Biochemist: Which surface does this minibinder cover on its target, an HPt domain-containing protein from Arthrobacter?

Target: MIAVFDVAVFDRLIDDLDSRVIALNFLRDFTEMLDDRMNAIEQALKAESFDESLRSLHSLRASAAMIGARQLDASTTLALETKHFEATAIGPLVRKLQGQADLFRTASARIATLDDSVEHHANARRRA

Starting binder: SKAERVLKIYLSFAGIYPEDPVYEEAMEKFKKLSPEEQNSFVKLIKEEILTGDPNEVLEALFA

Structure prediction before any mutation:
């Protein structure tokens, strides 16, 4: 069983940044971008755009790994090992990623609500 | 180093993943900077995240 949210990774993020506030801003921004990144993956897969599918999966994987979203990290890693995306595999993959994103939002919400007075956004800059 | 980890965090959130040539290029340029220069970039990254205002970190690094 792979953890939904690896709090130890988040604690290391705090240490690397020397700031819980900055780390919370990263967590909030990751969560806010999650819908857009999931949509980019879904659209790329449905359009059968191989290059865009790889790029969007890599982008989600990299941020998931850094924030401690272990299930999303593992699932995108596995998807990237697939050499082709058969049409019958697209629906199950997207549903799996969407479910993991929902679980991550629930698991990480407790940390976000501990400091809800911090409202620093850079959403446009975080899109790739 | 700690400074390098901050840059990795920044790149990852920007959607620049390790297999992207830009990622490796950025890391190599950053490693060649003095510690003082590295700390200045770390400060720019942290300010960008706190304020939401872009600081053109990558453009400055590649200049």
């Amino acid at each position: 069983m792979i953890a939904v949210f690896d709090v130890a990774v988040f604690d290391r993020l705090i240490d690397d940044l020397d700031s819980r506030v900055i780390a919370l801003n990263f967590l909030r921004d990751f969560t806010e971008m999650l819908d857009d990144r999931m949509n980019a993956i879904e659209q790329a897969l449905k359009a059968e755009s191989f290059d865009e599918s790889l790029r969007s999966l890599h982008s989600l994987r990299a941020s998931a790994a850094m924030i401690g979203a272990r299930q999303l990290d593992a699932s995108t890693t596995l998807a990237l090992e697939t050499k082709h995306f058969e049409a019958t595999a697209i629906g199950p993959l997207v549903r799996k990623l969407q479910g993991q994103a929902d679980l991550f939002r629930t698991a990480s919400a407790r940390i976000a609500t501990l400091d809800d007075s911090v409202e620093h956004h850079a959403n446009a800059r975080r899109r790739a | 180093s700690k400074a390098e980890r901050v840059l990795k965090i920044y790149l990852s959130f920007a959607g620049i993943y390790p297999e992207d040539p830009v990622y490796e290029e950025a890391m190599e340029k950053f490693k060649k900077l003095s510690p003082e220069e590295q700390n200045s970039f770390v400060k720019l990254i942290k300010e960008e995240i706190l304020t939401g205002d872009p600081n053109e970190v990558l453009e400055a690094l590649f200049a």

Structural biologist: A mostly helical patch, with the target's hydrophobic L13, L17, I22, F26 and M66 flanked by D16 and D18 on one side and H58, S59 and R61 on another. The binder covers it with its first and third helices and a loop. All the structures and effects here are model predictions, untested by experiment.

Biochemist: The binder's loop residue Y17 rests against the target's H58. Does Y to P at position 17 push affinity up or down?

Structural biologist: Neither, by the prediction. Proline still touches H58, perhaps standing in for the tyrosine ring. The starting design stays.

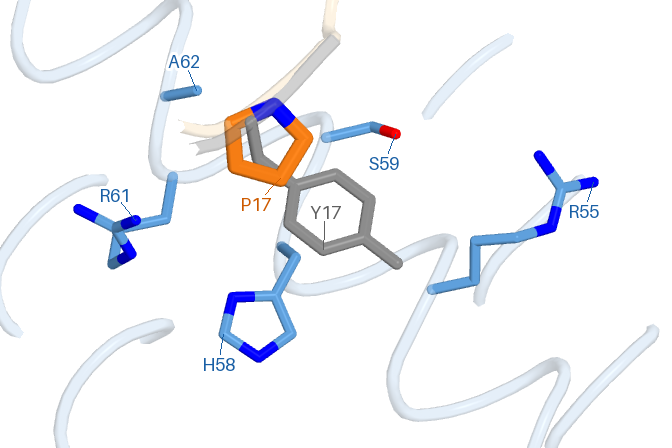
Y to P at position 17 near H58, with the old side chain gray, the new one orange and target residues blue. The close-ups each come from a single predicted structure, whose polar contacts are dashed; some don't hold up in repeat predictions, and the text doesn't count them.

Biochemist: F13, in the binder's first helix, touches the target's F26 and M66, and its backbone hydrogen-bonds to R37. What happens with F to E at position 13?

Structural biologist: Predicted binding decreases. Glutamate keeps only F26, and a charge probably suits that greasy surface poorly.

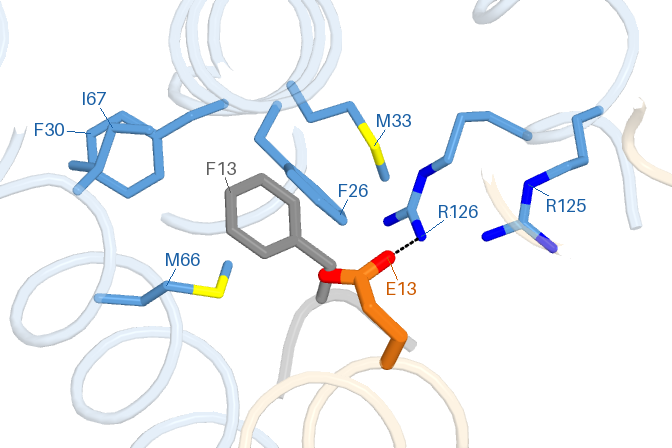
F to E at position 13, near the target's F26 and M66.

Biochemist: In the same helix, S12 meets the target's A62 and M66. Is the binder improved by S to H at position 12 with Y to E at position 17?

Structural biologist: It appears not; modelled binding worsens. Histidine keeps both neighbours while glutamate lets go of H58, but either substitution could be responsible.

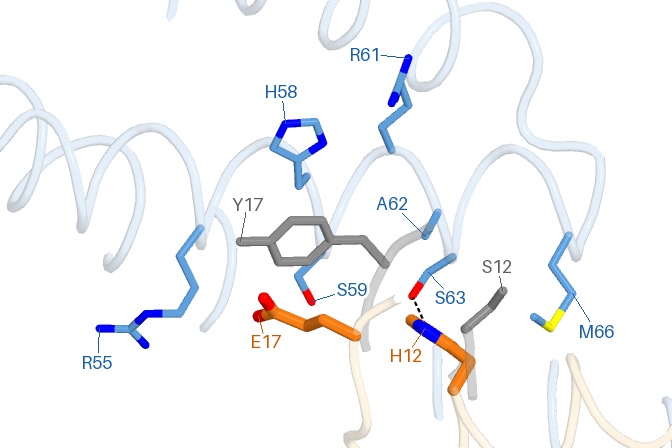
S to H at position 12 and Y to E at position 17, near the target's H58, A62 and M66.

Biochemist: P54, in a binder loop, has no lasting contact with the target. Would P to Q at position 54 make the binder better?

Structural biologist: Probably, yes; it is predicted to. Glutamine forms no stable contact either, so the interface doesn't explain the gain. This mutant becomes the best design so far, and we build on it.

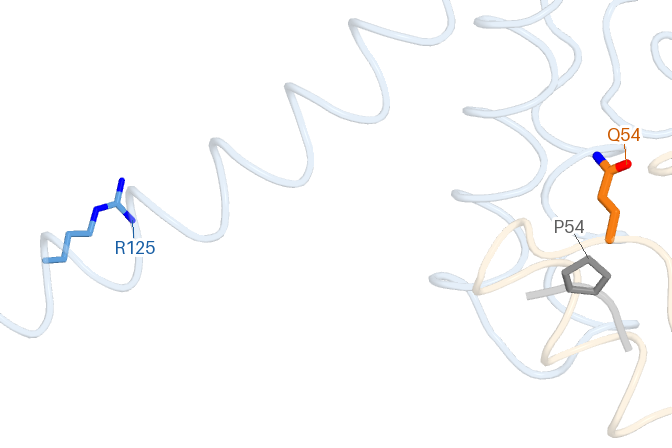
P to Q at position 54, with the target's R125.

Biochemist: The binder's F13 now lies against F26 and D29. Does F to N at position 13 raise or lower affinity?

Structural biologist: It falls sharply in the model. Asparagine touches only F26, and the binder's G15 loses its backbone hydrogen bond to S59. A small polar group likely cannot replace the ring's broad surface.

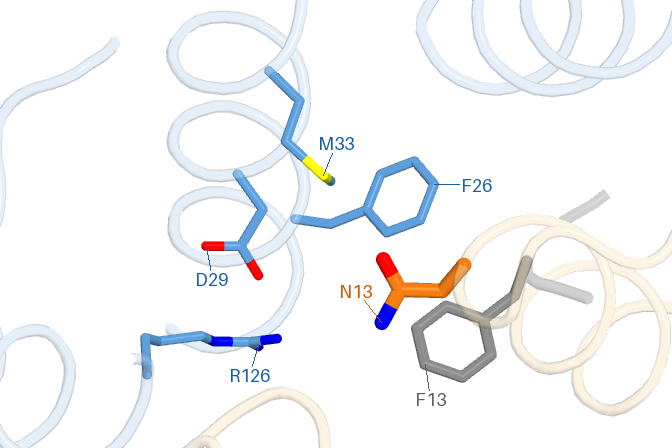
F to N at position 13, near the target's F26 and D29.

Biochemist: The binder's I9, in helix one, nestles among L13, D16, L17, F26 and M66, while its T51, in helix three, grazes N25. What follows from I to E at position 9 plus T to I at position 51?

Structural biologist: Predicted binding drops steeply, and the model cannot place the binder reliably. I suspect the charge in a hydrophobic pocket, though the two substitutions aren't separated.

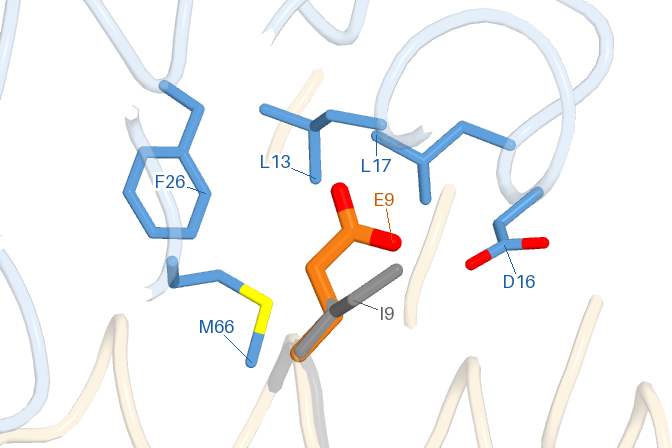
I to E at position 9, laid onto the earlier design's pose, among the target's L13, L17, F26 and M66.

Biochemist: L50, in the binder's third helix, touches I22 and hydrogen-bonds to N25 through its backbone. Is L to N at position 50 an improvement?

Structural biologist: It appears not; computed binding is much worse. Asparagine hydrogen-bonds to N25 but gives up I22, and the binder's E19 loses H58 and R61. Nonpolar cover for I22 seems to matter.

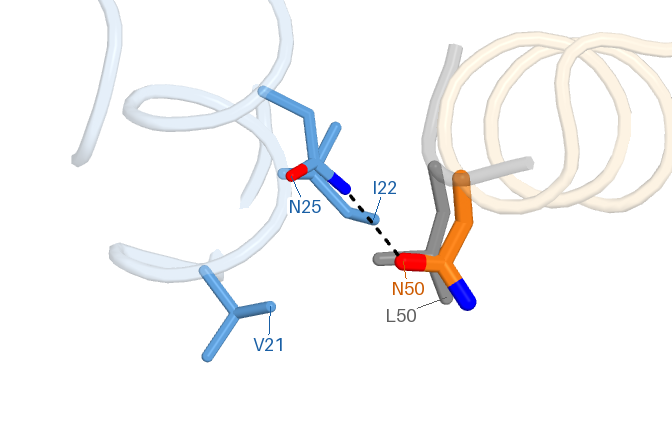
L to N at position 50, near the target's I22 and N25.

Biochemist: Would I to L at position 9, in that pocket around F26, make the binder better?

Structural biologist: Probably not; the prediction looks far worse. Leucine keeps the target's L13, F26 and M66 but loses D16 and L17. It is isoleucine's size and branches differently, so shape probably counts alongside hydrophobicity.

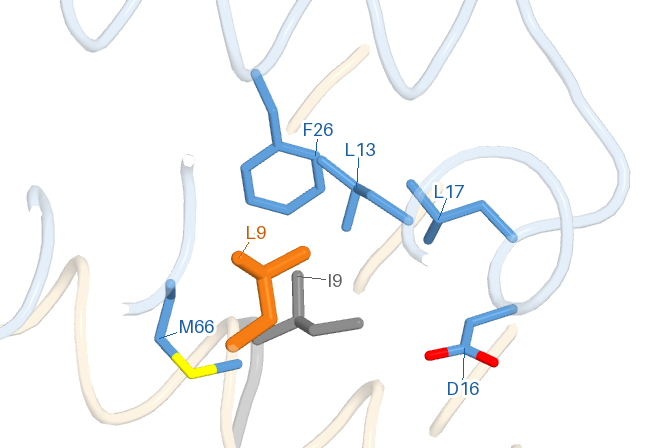
I to L at position 9, among the target's L13, D16, L17, F26 and M66.

Biochemist: The binder's R5, in helix one, forms a salt bridge with D16, and its loop residue E19 engages H58 and R61. Which way does affinity go with R to E at position 5 and E to R at position 19?

Structural biologist: Far down, the model says. E5 faces the like-charged D16, and R19 loses hold of the target. Both salt bridges vanish, so either reversal could contribute.

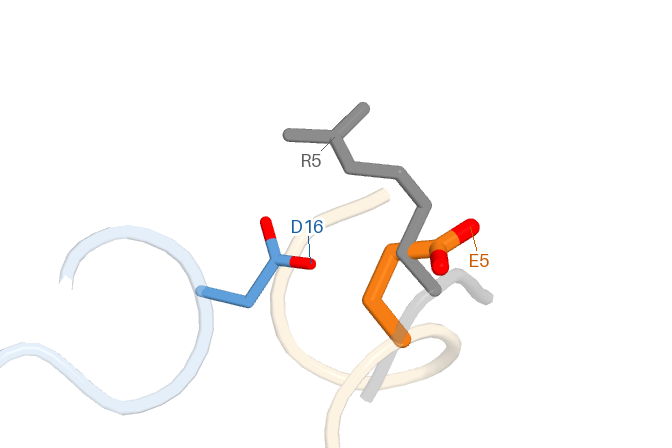
R to E at position 5, beside the target's D16.

Biochemist: The binder's Y17 currently leans on R55 and H58. What does Y to L at position 17 do?

Structural biologist: Predicted binding decreases greatly. Leucine keeps both and adds S59, but the loop loses its G15 bond to S59 and E19 bridge to R61. Since proline was tolerated, loop shape may matter more than aromaticity.

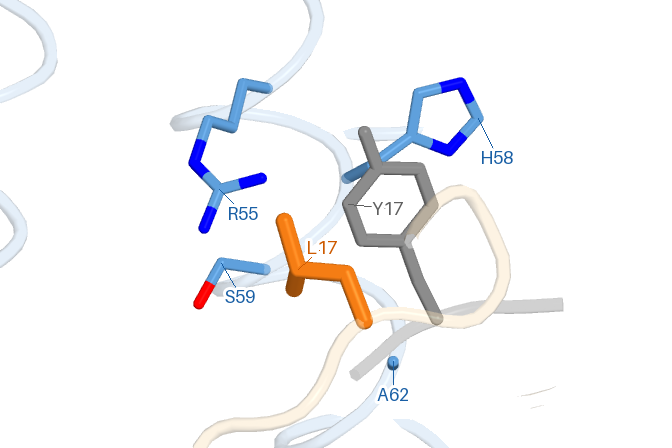
Y to L at position 17, near the target's R55, H58 and S59.

Biochemist: The binder's S12 now touches M66, with a backbone hydrogen bond to S63. Is the design improved by S to Q at position 12?

Structural biologist: No, it is predicted to be much worse. Glutamine trades both for A62, and the binder's E19 leaves H58. A long side chain may crowd this spot.

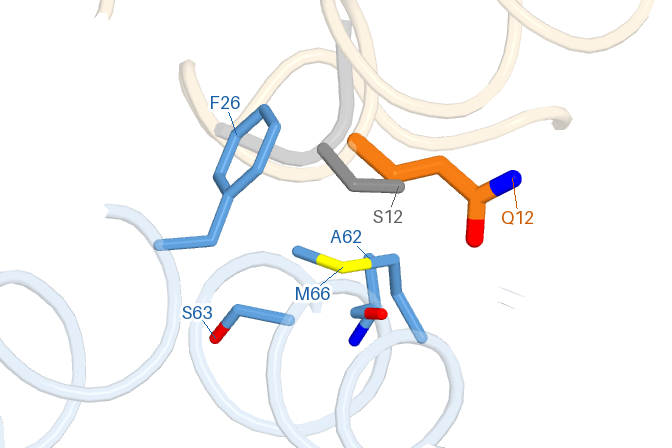
S to Q at position 12, near the target's A62, S63 and M66.

Biochemist: K46, in the binder's third helix, lies along L17 and I22, hydrogen-bonds to L17's backbone and pairs with D18. Would K to I at position 46 help?

Structural biologist: Probably not; modelled binding is far poorer. The binder docks differently, with isoleucine against L17, F26 and M66. Lysine's charged tip likely helps fix the orientation.

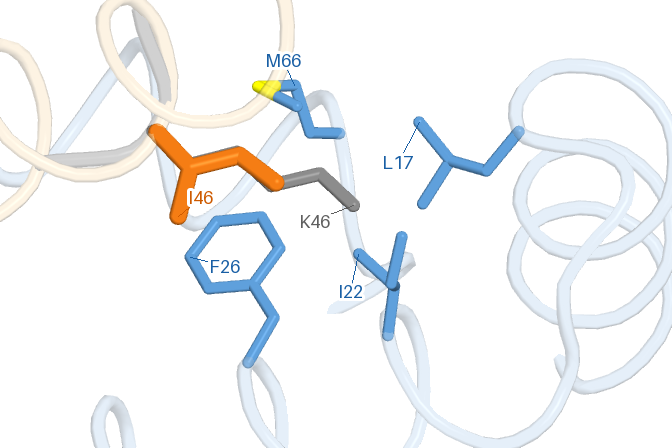
K to I at position 46, with the old binder laid onto the new pose, near the target's L17, F26 and M66.

Biochemist: Does R to E at position 5 alone, replacing D16's partner, push affinity up or down?

Structural biologist: Down, by a large predicted margin. Glutamate presumably repels D16, and the binder's K2 loses its bridge to D18. This reversal suffices without any change at position 19.

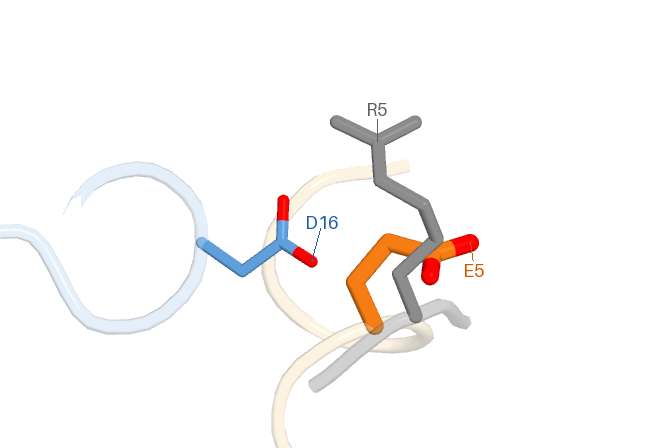
R to E at position 5 alone, beside the target's D16.

Biochemist: The binder's loop residue G15 bonds to S59, and its I49, in helix three, covers I22 and F26. What happens with G to N at position 15 and I to V at position 49?

Structural biologist: Computed binding falls heavily. Asparagine hydrogen-bonds to R37 and merely touches S59, while the shorter valine keeps F26 but swaps I22 for N25. Either change could be the cause.

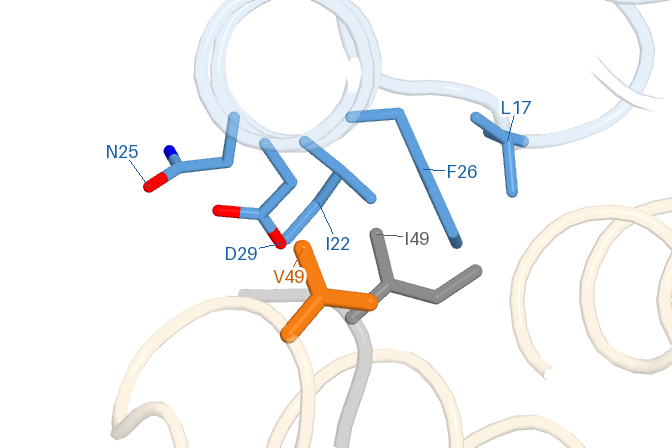
I to V at position 49, near the target's I22, N25 and F26.

Biochemist: Is the binder improved by R to M at position 5, where arginine pairs with D16?

Structural biologist: It appears not; predicted binding worsens, though less than with glutamate. Methionine touches D16 without a salt bridge, so the positive charge itself seems useful.

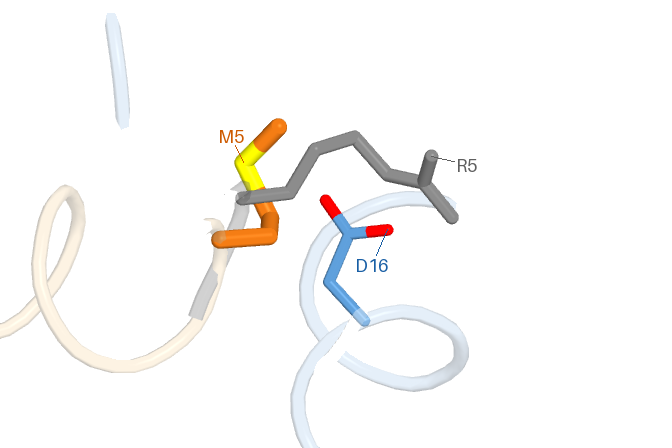
R to M at position 5, beside the target's D16.

Biochemist: Would F to W at position 13, against the target's F26 and D29, make the binder better?

Structural biologist: Probably, yes, going by the model. Tryptophan stays on F26 and hydrogen-bonds to D29, presumably through its ring NH. Unlike glutamate or asparagine, it offers a polar group while keeping an aromatic face. This is now the best design so far.

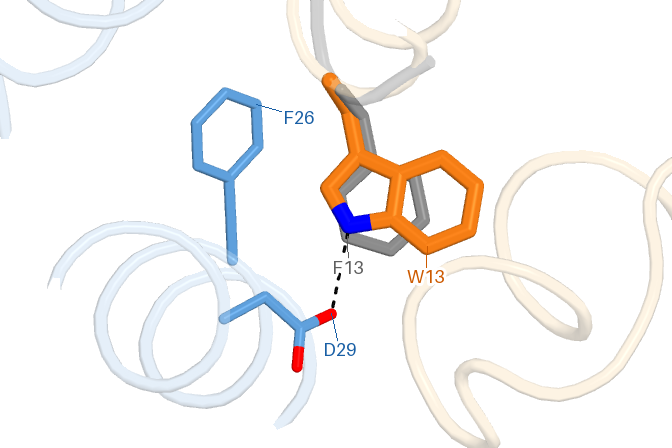
F to W at position 13, near the target's F26 and D29.

Biochemist: The binder's S12 still meets S63 and M66, and its loop residue I16 has no persistent partner. Do S to A at position 12 and I to L at position 16 raise or lower affinity?

Structural biologist: They raise it, in the prediction. Alanine sits against A62 and M66, and leucine just brushes A62. A small, helix-favoring residue plausibly suits that nonpolar spot, but neither substitution can take sole credit. Both carry forward.

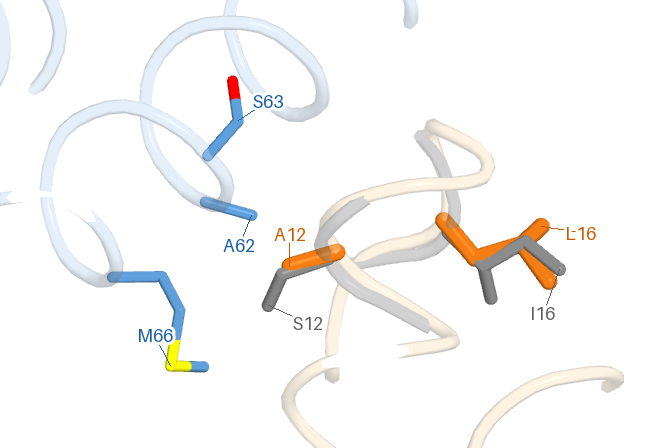
S to A at position 12 and I to L at position 16, near the target's A62 and M66.

Biochemist: The binder's Y17 now spans R55, H58 and S59. What happens with Y to R at position 17?

Structural biologist: Expected binding decreases sharply. Arginine keeps H58 but sits near R55, so repulsion is a likely contributor.

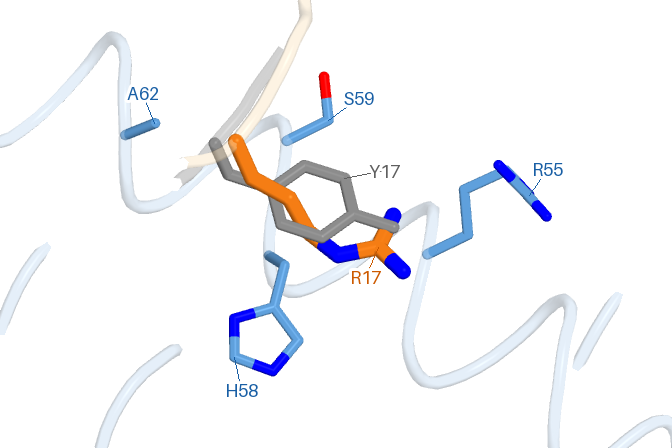
Y to R at position 17, near the target's R55 and H58.

Biochemist: Is the binder improved by G to I at position 15, where the backbone bonds to the target's S59?

Structural biologist: It appears not; predicted binding is far worse, and no dependable pose emerges. The loop may need glycine's small size or backbone freedom, which would also fit the asparagine mutant.

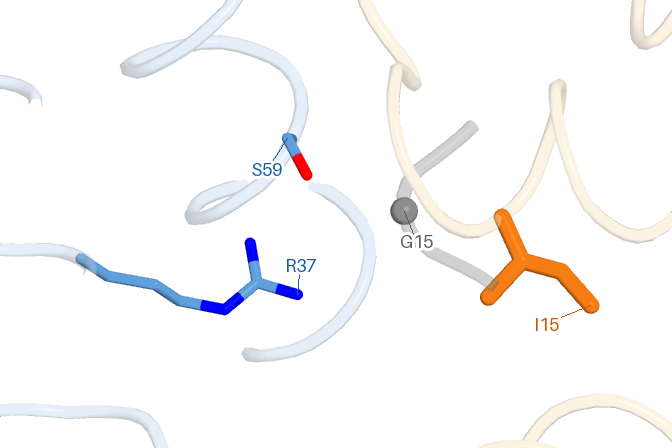
G to I at position 15, laid onto the earlier design's pose, near the target's R37 and S59.

Biochemist: Which design comes out best overall?

Structural biologist: The one combining P to Q at position 54, F to W at position 13, S to A at position 12 and I to L at position 16. It is predicted to bind far better than the start, with a confidently modelled interface.

Final binder: SKAERVLKIYLAWAGLYPEDPVYEEAMEKFKKLSPEEQNSFVKLIKEEILTGDQNEVLEALFA

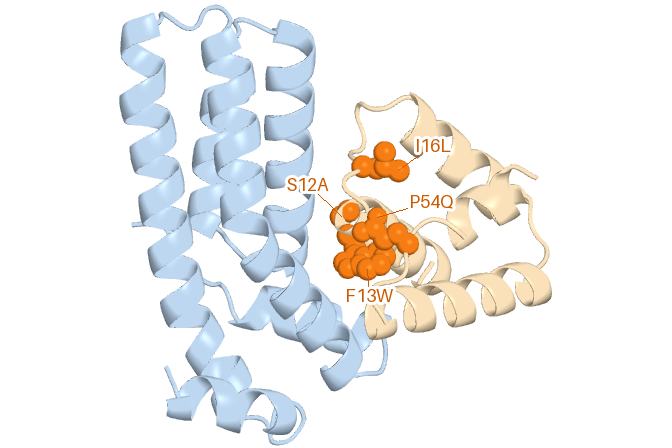
The final complex, with the target pale blue, the binder pale orange and side chains differing from the start as orange spheres.

Biochemist: So what does this target want from a binder?

Structural biologist: The predictions favor a closely fitted hydrophobic center: isoleucine at binder position 9, tryptophan at 13 to cover the target's F26 and bond to D29, and nonpolar side chains at 49 and 50 over I22. Around it, they favor positive binder residues at 2, 5 and 46, facing the target's D16 and D18. Toward A62 and H58, they favor a small residue at binder position 12, glycine at 15 and tyrosine at 17, where proline was also tolerated, with E19 reaching H58. They argue against swapping central hydrophobic residues for small polar or charged ones, placing like charges by the target's D16 or R55, adding bulk at binder positions 12 or 15, and treating leucine as interchangeable with isoleucine at 9.